Binding a helical face of Cas2 with a nanobody

A methionine, with its long, flexible, nonpolar side chain, sits on one of the helices that form our site, among leucines and charged residues. The target is the CRISPR-associated endoribonuclease Cas2 from Methanomicrobiales, and the binder is a nanobody of 121 residues. Every structure and binding effect here comes from computation, not from experiment.

The target sequence: MFVWVAYDISDNNLRTRIADHCKDLGLVRFQKSIFLGESDRATLQMLASLIRREMEEDASGEEDSVAIGTLCGSCQKSLITLGKPVDGSKYRRRPFVIIG

The starting nanobody: QVQLQESGGGLVQAGGSLRLSCAASGRTSSIKIFGWFRQAPGKEREFVAAIYSRSGRTNYADSVKGRFTISRDNAKNTVYLQMNSLKPEDTAVYYCAANASYSGGGAELYWGQGTQVTVSS

Numbering is sequential along each chain, with no antibody scheme. That methionine is Met46, and the nanobody initially meets it with Ile33 in CDR1 and with Phe37 and Phe47 in the framework. CDR2 lies along the target's Ser49, Leu50 and Arg53, while CDR3 reaches its Asp24. We compare each mutant with the reference, the best design so far, which is at first the starting nanobody.

1. N99R/E108W ranks worse. In the reference, Asn99 of CDR3 hydrogen-bonds to the backbone of the target's Asp24, and Glu108 only grazes the stretch from Arg93 to Phe96. Both replacements add bulk that the loop may struggle to accommodate, but the mutant cannot be placed reliably, so we cannot see its contacts.

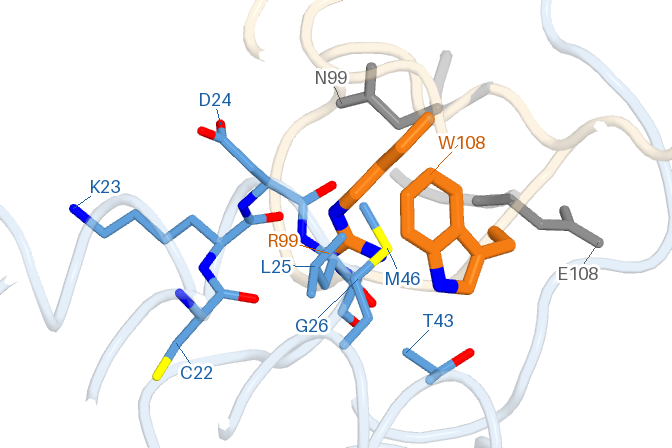
N99R/E108W laid onto the reference pose near Asp24, Leu25 and Thr43, with old side chains gray, new ones orange and target residues blue. In every panel, a dashed line is a polar contact in that particular model; the text follows the consensus of the predictions, so the two can differ.

2. A50L/Y102G leaves predicted affinity about unchanged. In CDR2, Ala50 hardly reaches the target's Met46, whereas leucine rests against both Met46 and Leu50. In CDR3, glycine gives up the contact of Tyr102 with Arg94, and Asn99 loses its hydrogen bond. The added nonpolar contact may offset these losses, and the reference stays.

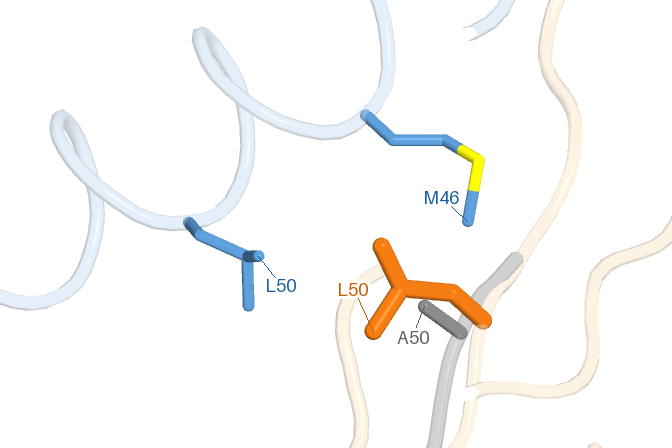
A50L beside the target's Met46 and Leu50.

3. Y52N/A107D/E108D is disfavored by the calculation. Tyr52 in CDR2 has hydrogen-bonded to the target's His21 and Asp24 and leaned on Leu50, and asparagine is much shorter. Ala107 in CDR3 has touched Asp24, so an aspartate here could face a like charge. With no dependable model of this complex, these remain possibilities.

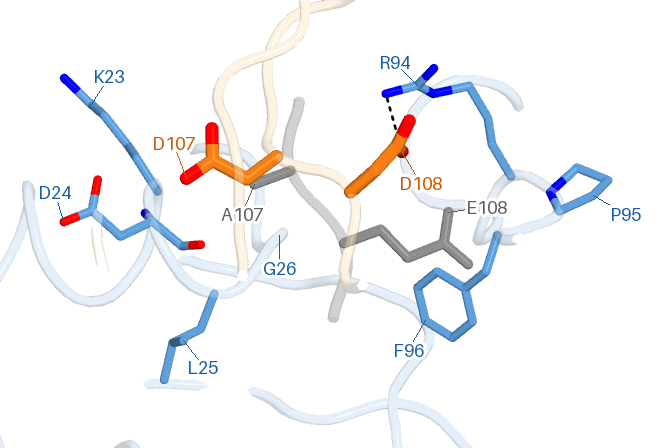
A107D/E108D with the target's Asp24, Leu25 and Arg94 to Phe96.

4. I33L/E108D is expected to be a weaker binder. Leucine moves the branch point of the side chain that meets the target's Met46, and aspartate shortens a residue at the rim. Both changes are conservative, yet the binding mode becomes uncertain, and the old contacts do not explain why.

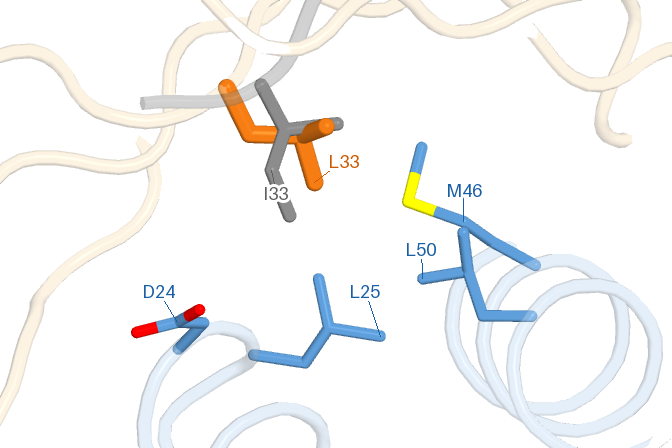
I33L near the target's Leu25, Met46 and Leu50.

5. With I33H/Y102N/A107G, predicted affinity falls. His33 keeps the contact with the target's Met46 and adds Leu50, while Gly107 makes backbone hydrogen bonds with Lys23 and Asp24. However, Asn102 scarcely reaches Arg94, and the binder's Asn59 loses its bond to the Ser49 backbone and its contact with Leu50. Those losses, or a polar ring against nonpolar side chains, may outweigh the gains.

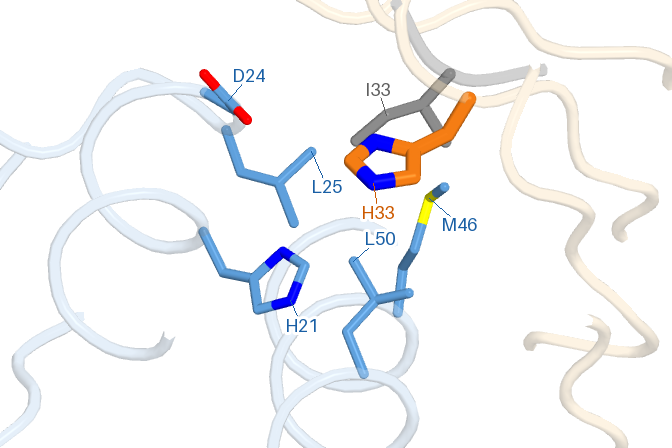
I33H with the target's Leu25, Met46 and Leu50.

6. T58M/N59Q/N99L ranks far worse. In the reference CDR2, the backbone of Thr58 bonds to the target's Arg53, and Asn59 lies against Ser49, Leu50 and Arg53. Glutamine carries the amide one carbon farther out, perhaps too far to bond to Ser49, and leucine cannot make the side-chain hydrogen bond of Asn99. No trustworthy pose emerges to separate these effects.

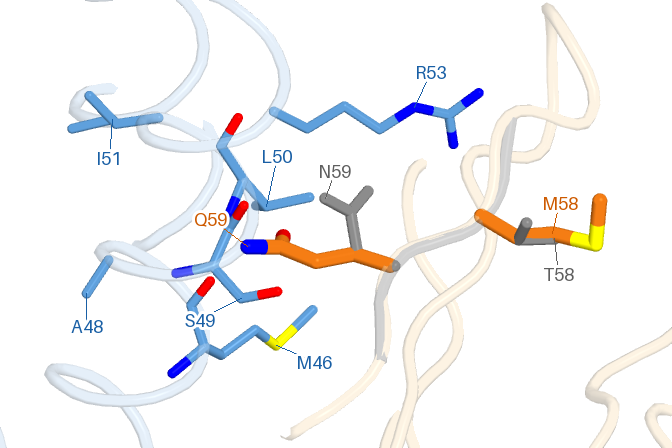
T58M/N59Q overlaid on the reference pose by the target's Ser49, Leu50 and Arg53.

7. A50K/N59D/L109R is predicted to be very damaging. Lysine brings a charge toward the target's Met46, aspartate removes the side-chain donor that can bond to the Ser49 backbone, and arginine replaces a CDR3 leucine resting on Thr43. The mutant's placement is unresolved, but burying charges is generally costly and is a plausible cause.

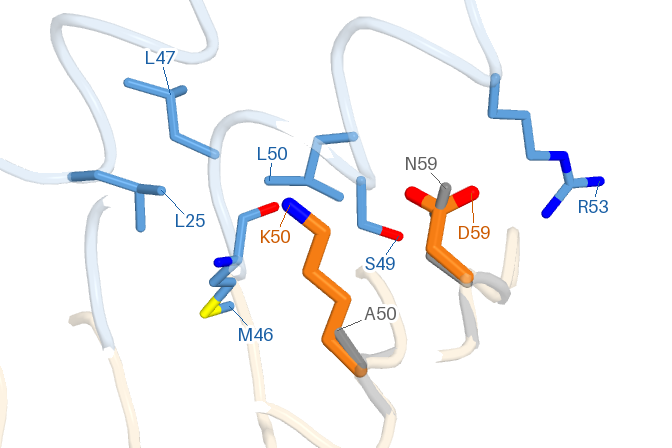
A50K/N59D overlaid on the reference pose near the target's Met46, Ser49 and Leu50.

8. I33P/Y102H is strongly disfavored by the calculation. Proline takes the place of the isoleucine on the target's Met46, and histidine replaces the tyrosine on Arg94. Proline restricts the backbone and has no amide hydrogen, so it might distort CDR1, though the complex is too uncertain to show this.

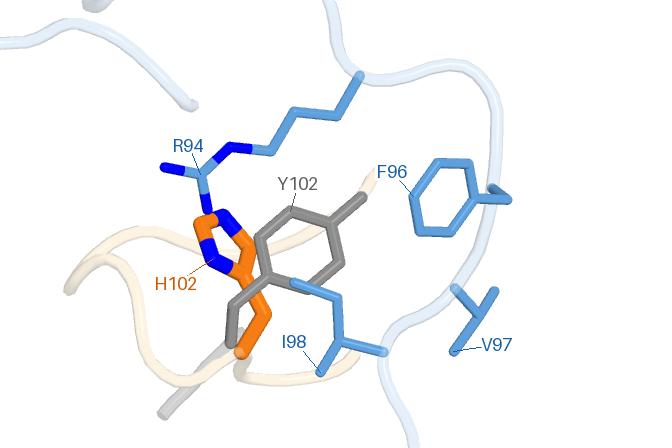
Y102H overlaid on the reference pose beside the target's Arg94 and Phe96.

9. For N99L/E108K, we expect a weaker binder. Leucine again removes the hydrogen bond from Asn99 to the target's Asp24, and lysine puts a positive charge near Arg93 and Arg94. Repulsion could contribute, but the model settles on no convincing arrangement, and neither replacement is tested alone.

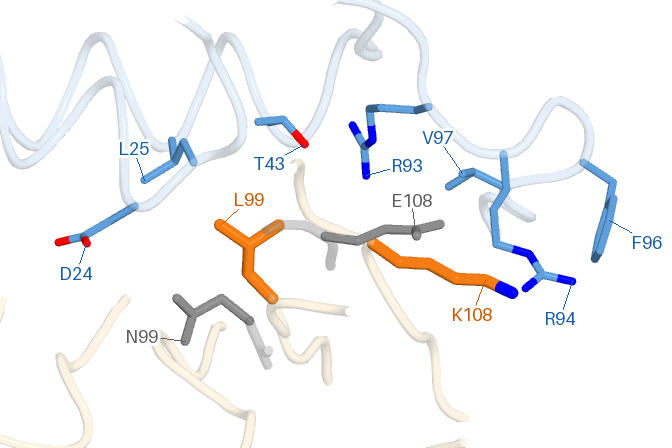
N99L/E108K among the target's Asp24, Leu25, Arg93 and Arg94.

10. Under Y102H/A107L, predicted affinity falls sharply. Histidine shortens the aromatic side chain at the target's Arg94, while leucine brings a branched, nonpolar group toward the acidic Asp24. Leucine may suit that polar setting poorly, but the pose is unreliable, and Y102H also appears in mutant 8.

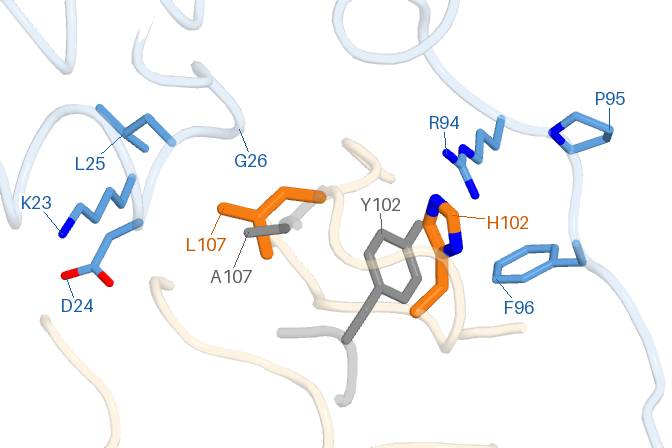
Y102H/A107L near the target's Asp24, Leu25 and Arg94.

11. N59R/A107N/Y110N ranks worse. Arginine replaces the compact amide at the target's Ser49 and could repel Arg53. In CDR3, asparagines replace the alanine by Asp24 and a tyrosine that merely brushes Phe96. We again have no firm pose, although every mutant that alters Asn59 has now lost ground, always alongside other replacements.

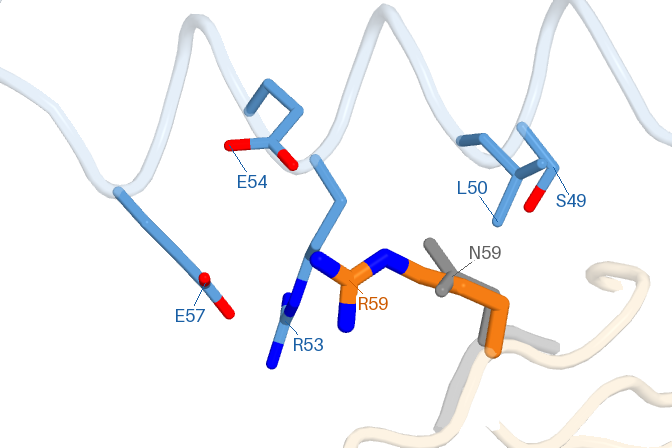
N59R facing the target's Ser49, Leu50 and Arg53.

12. T58S/A107Q is expected to be a much stronger binder, and it becomes the reference. Ser58 keeps the backbone hydrogen bond to the target's Arg53 and adds another through its side chain. Where Ala107 simply touched Asp24, glutamine reaches Leu25 and hydrogen-bonds to Ser39 and the Glu38 backbone. The whole pose shifts: the binder's Ile33 gains Leu25 and Leu50, while its Lys32 loses a salt bridge to Asp24. A long, neutral hydrogen-bonding side chain seems to suit position 107, but the two replacements share the credit.

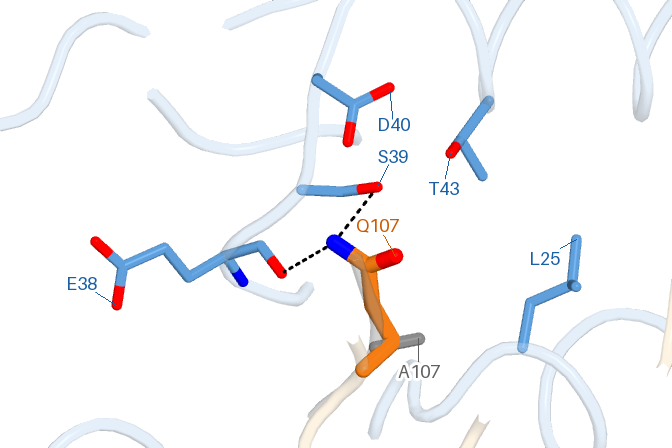
A107Q, with the old binder laid onto the new pose, near the target's Leu25, Glu38 and Ser39.

13. I51L/S101A is predicted to be tolerated, without a gain, so we keep the reference. Either side chain at position 51 in CDR2 makes only glancing contact with the target's Leu50. In CDR3, alanine removes the hydrogen bond that Ser101 makes to the Asp24 backbone in the shifted pose, which suggests that this bond contributes little.

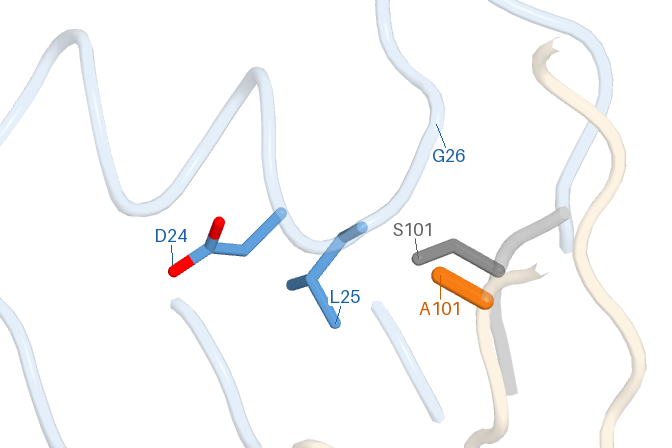
S101A beside the target's Asp24, Leu25 and Gly26.

14. F34Y/A50P is favored by the calculation and is carried forward. Position 34 in CDR1 remains only loosely in touch with the target's Met46. Ala50 already meets Met46 and Leu50 in this pose, and proline extends the contact to Ser49. The binder's Asn59 gains a hydrogen bond to Ser49, although Ser58 and Ser101 lose their side-chain bonds. A compact nonpolar ring may fit this helix well, but we cannot exclude a contribution from Tyr34.

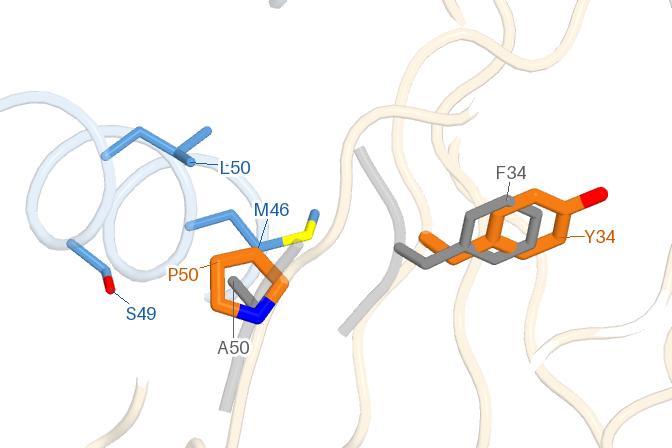
F34Y/A50P against the target's Met46, Ser49 and Leu50.

15. With I33A/Y52V/Y102D, predicted affinity rises, giving us a new reference. Ala33 still touches the target's Leu25. Val52 keeps the contact with Leu50 while surrendering the tyrosine's hydrogen bonds to His21 and Asp24, and the binder's Arg57 now lies against His21. Asp102 only skirts Arg93, as the tyrosine did Arg94. Smaller side chains may let the surfaces settle together. Whatever the cause, the bonds of Tyr52 are dispensable in this combination.

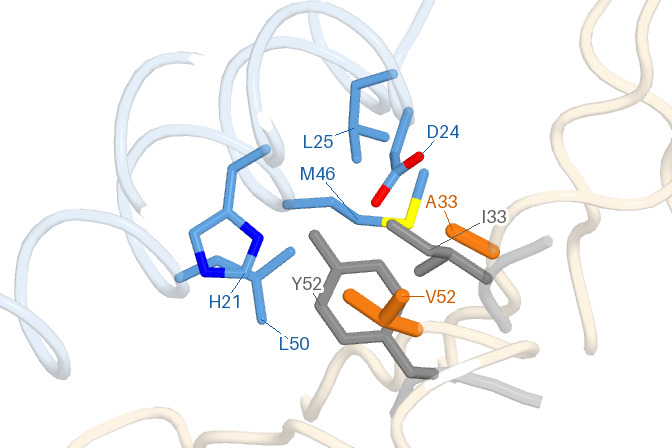
I33A/Y52V with the target's His21, Asp24, Leu25 and Leu50.

16. P50M/D102S/Q107H ranks far worse. Met50 retains the target's Met46 and Leu50 but loses Ser49, and position 102 stays peripheral. By now Gln107 bonds to the Asp24 backbone, touches Gly26 and bonds through its own backbone to Arg93, and histidine preserves all of this. Elsewhere, the binder's Ala33 leaves Leu25 and its Arg57 leaves His21. The fit may be disturbed, but these modest changes do not fully explain so large a drop.

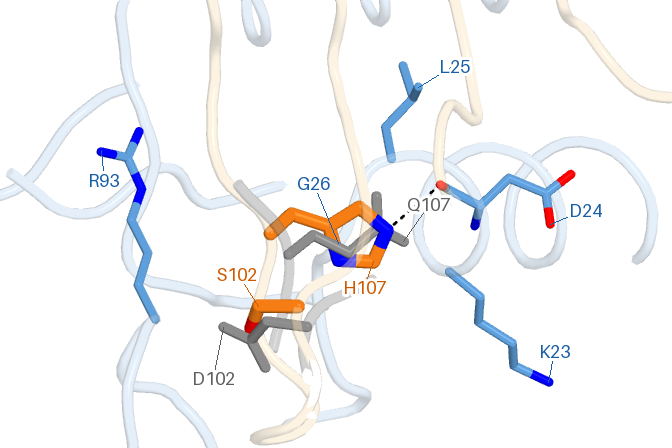
D102S/Q107H near the target's Asp24, Gly26 and Arg93.

17. N99V/G106E makes little difference to predicted affinity and is not kept. Valine holds the contact with the target's Leu25 but drops the hydrogen bond that Asn99 now makes to Thr43. Glu106 in CDR3, like the glycine before it, finds no lasting partner, and Gln107 loses its bond to Arg93. In this background, position 99 apparently need not be polar.

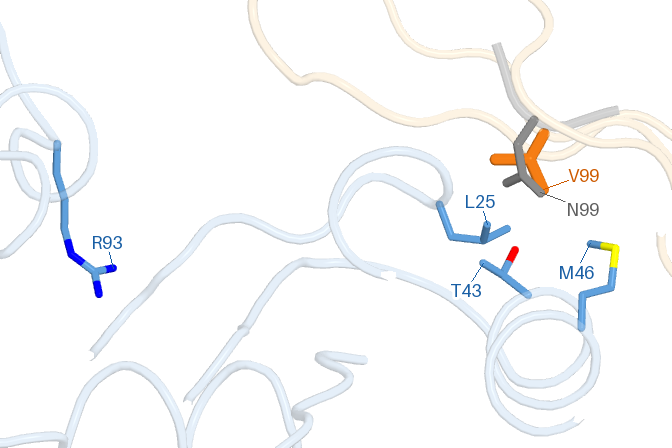
N99V beside the target's Leu25 and Thr43.

18. S101I/G106E ranks about level with the reference, which stays. Neither original residue holds a steady contact, whereas Ile101 meets the target's Asp24 and Gly26, and Glu106 forms a salt bridge with Arg92. Gln107 trades its bond to Arg93 for one to Thr43. The new contacts bring no net benefit, perhaps because a salt bridge at the rim competes with water.

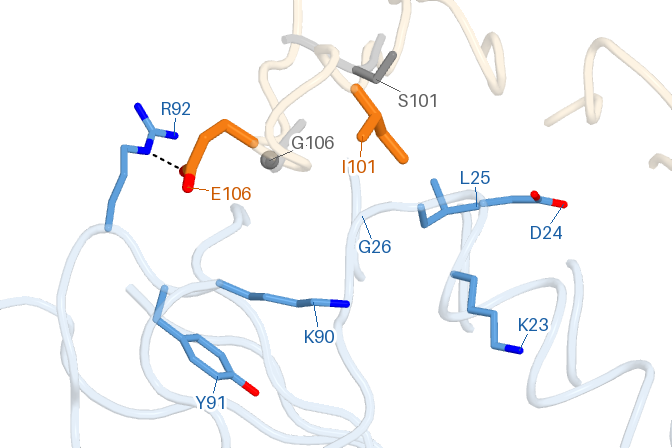
S101I/G106E near the target's Asp24, Gly26 and Arg92.

19. V52I/R57I/S58Y is expected to be a much weaker binder. In the reference, Arg57 of CDR2 forms salt bridges with the target's Glu54 and Glu57 and rests on His21 and Arg53, despite the like charges of Arg17 and Arg53. Isoleucine cannot make those bridges, and the other replacements add bulk by Leu50 and Arg53. Lost charge pairing is a reasonable suspect, though no reliable pose confirms it.

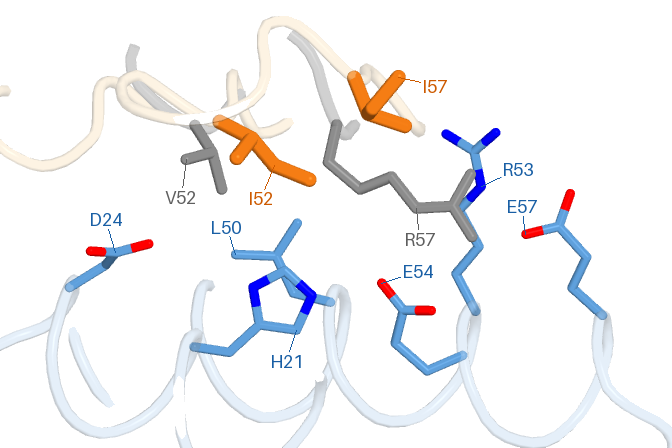
V52I/R57I overlaid on the reference pose among the target's His21, Leu50, Glu54 and Glu57.

The best design overall is mutant 15, which carries I33A/F34Y/A50P/Y52V/T58S/Y102D/A107Q. It ranks far better than the start, and its interface is predicted with confidence.

Its sequence: QVQLQESGGGLVQAGGSLRLSCAASGRTSSIKAYGWFRQAPGKEREFVAPIVSRSGRSNYADSVKGRFTISRDNAKNTVYLQMNSLKPEDTAVYYCAANASDSGGGQELYWGQGTQVTVSS

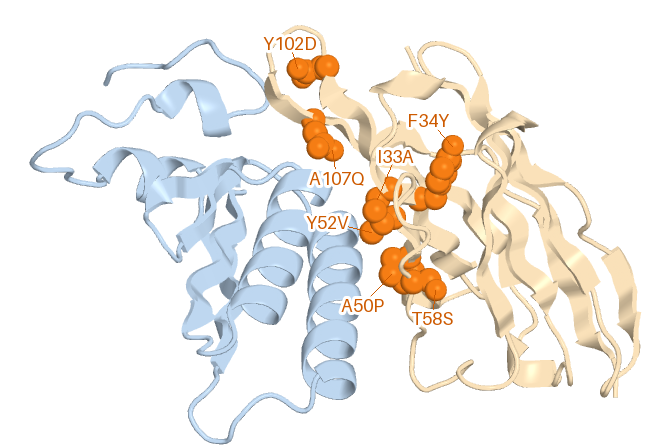
The whole final complex, with the target pale blue, the binder pale orange and the side chains that differ from the start as orange spheres.

So what does this target want? The predictions favor nonpolar cover over its Ala42, Met46, Leu50 and Leu25. The framework supplies aromatic rings at Phe37, Phe47 and Trp111, and the loops supply compact side chains at Ala33, Pro50 and Val52.

Around that core, they favor specific polar partners: a small Ser58 with its backbone bonded to the target's Arg53, Asn59 at Ser49, Arg57 against Glu54 and Glu57, and the framework's Asp62 against Arg52. In CDR3 they favor glutamine at position 107, near the target's Asp24 and Gly26, while positions 99, 101 and 106 allow some variety.

The designs they disfavor include those that put charge at position 50, bulk at 58, or anything else tried in place of Asn59 or Arg57. Since those replacements all come in combinations, they are cautions about each position and not proof. Extra contacts at the rim do not by themselves raise predicted affinity.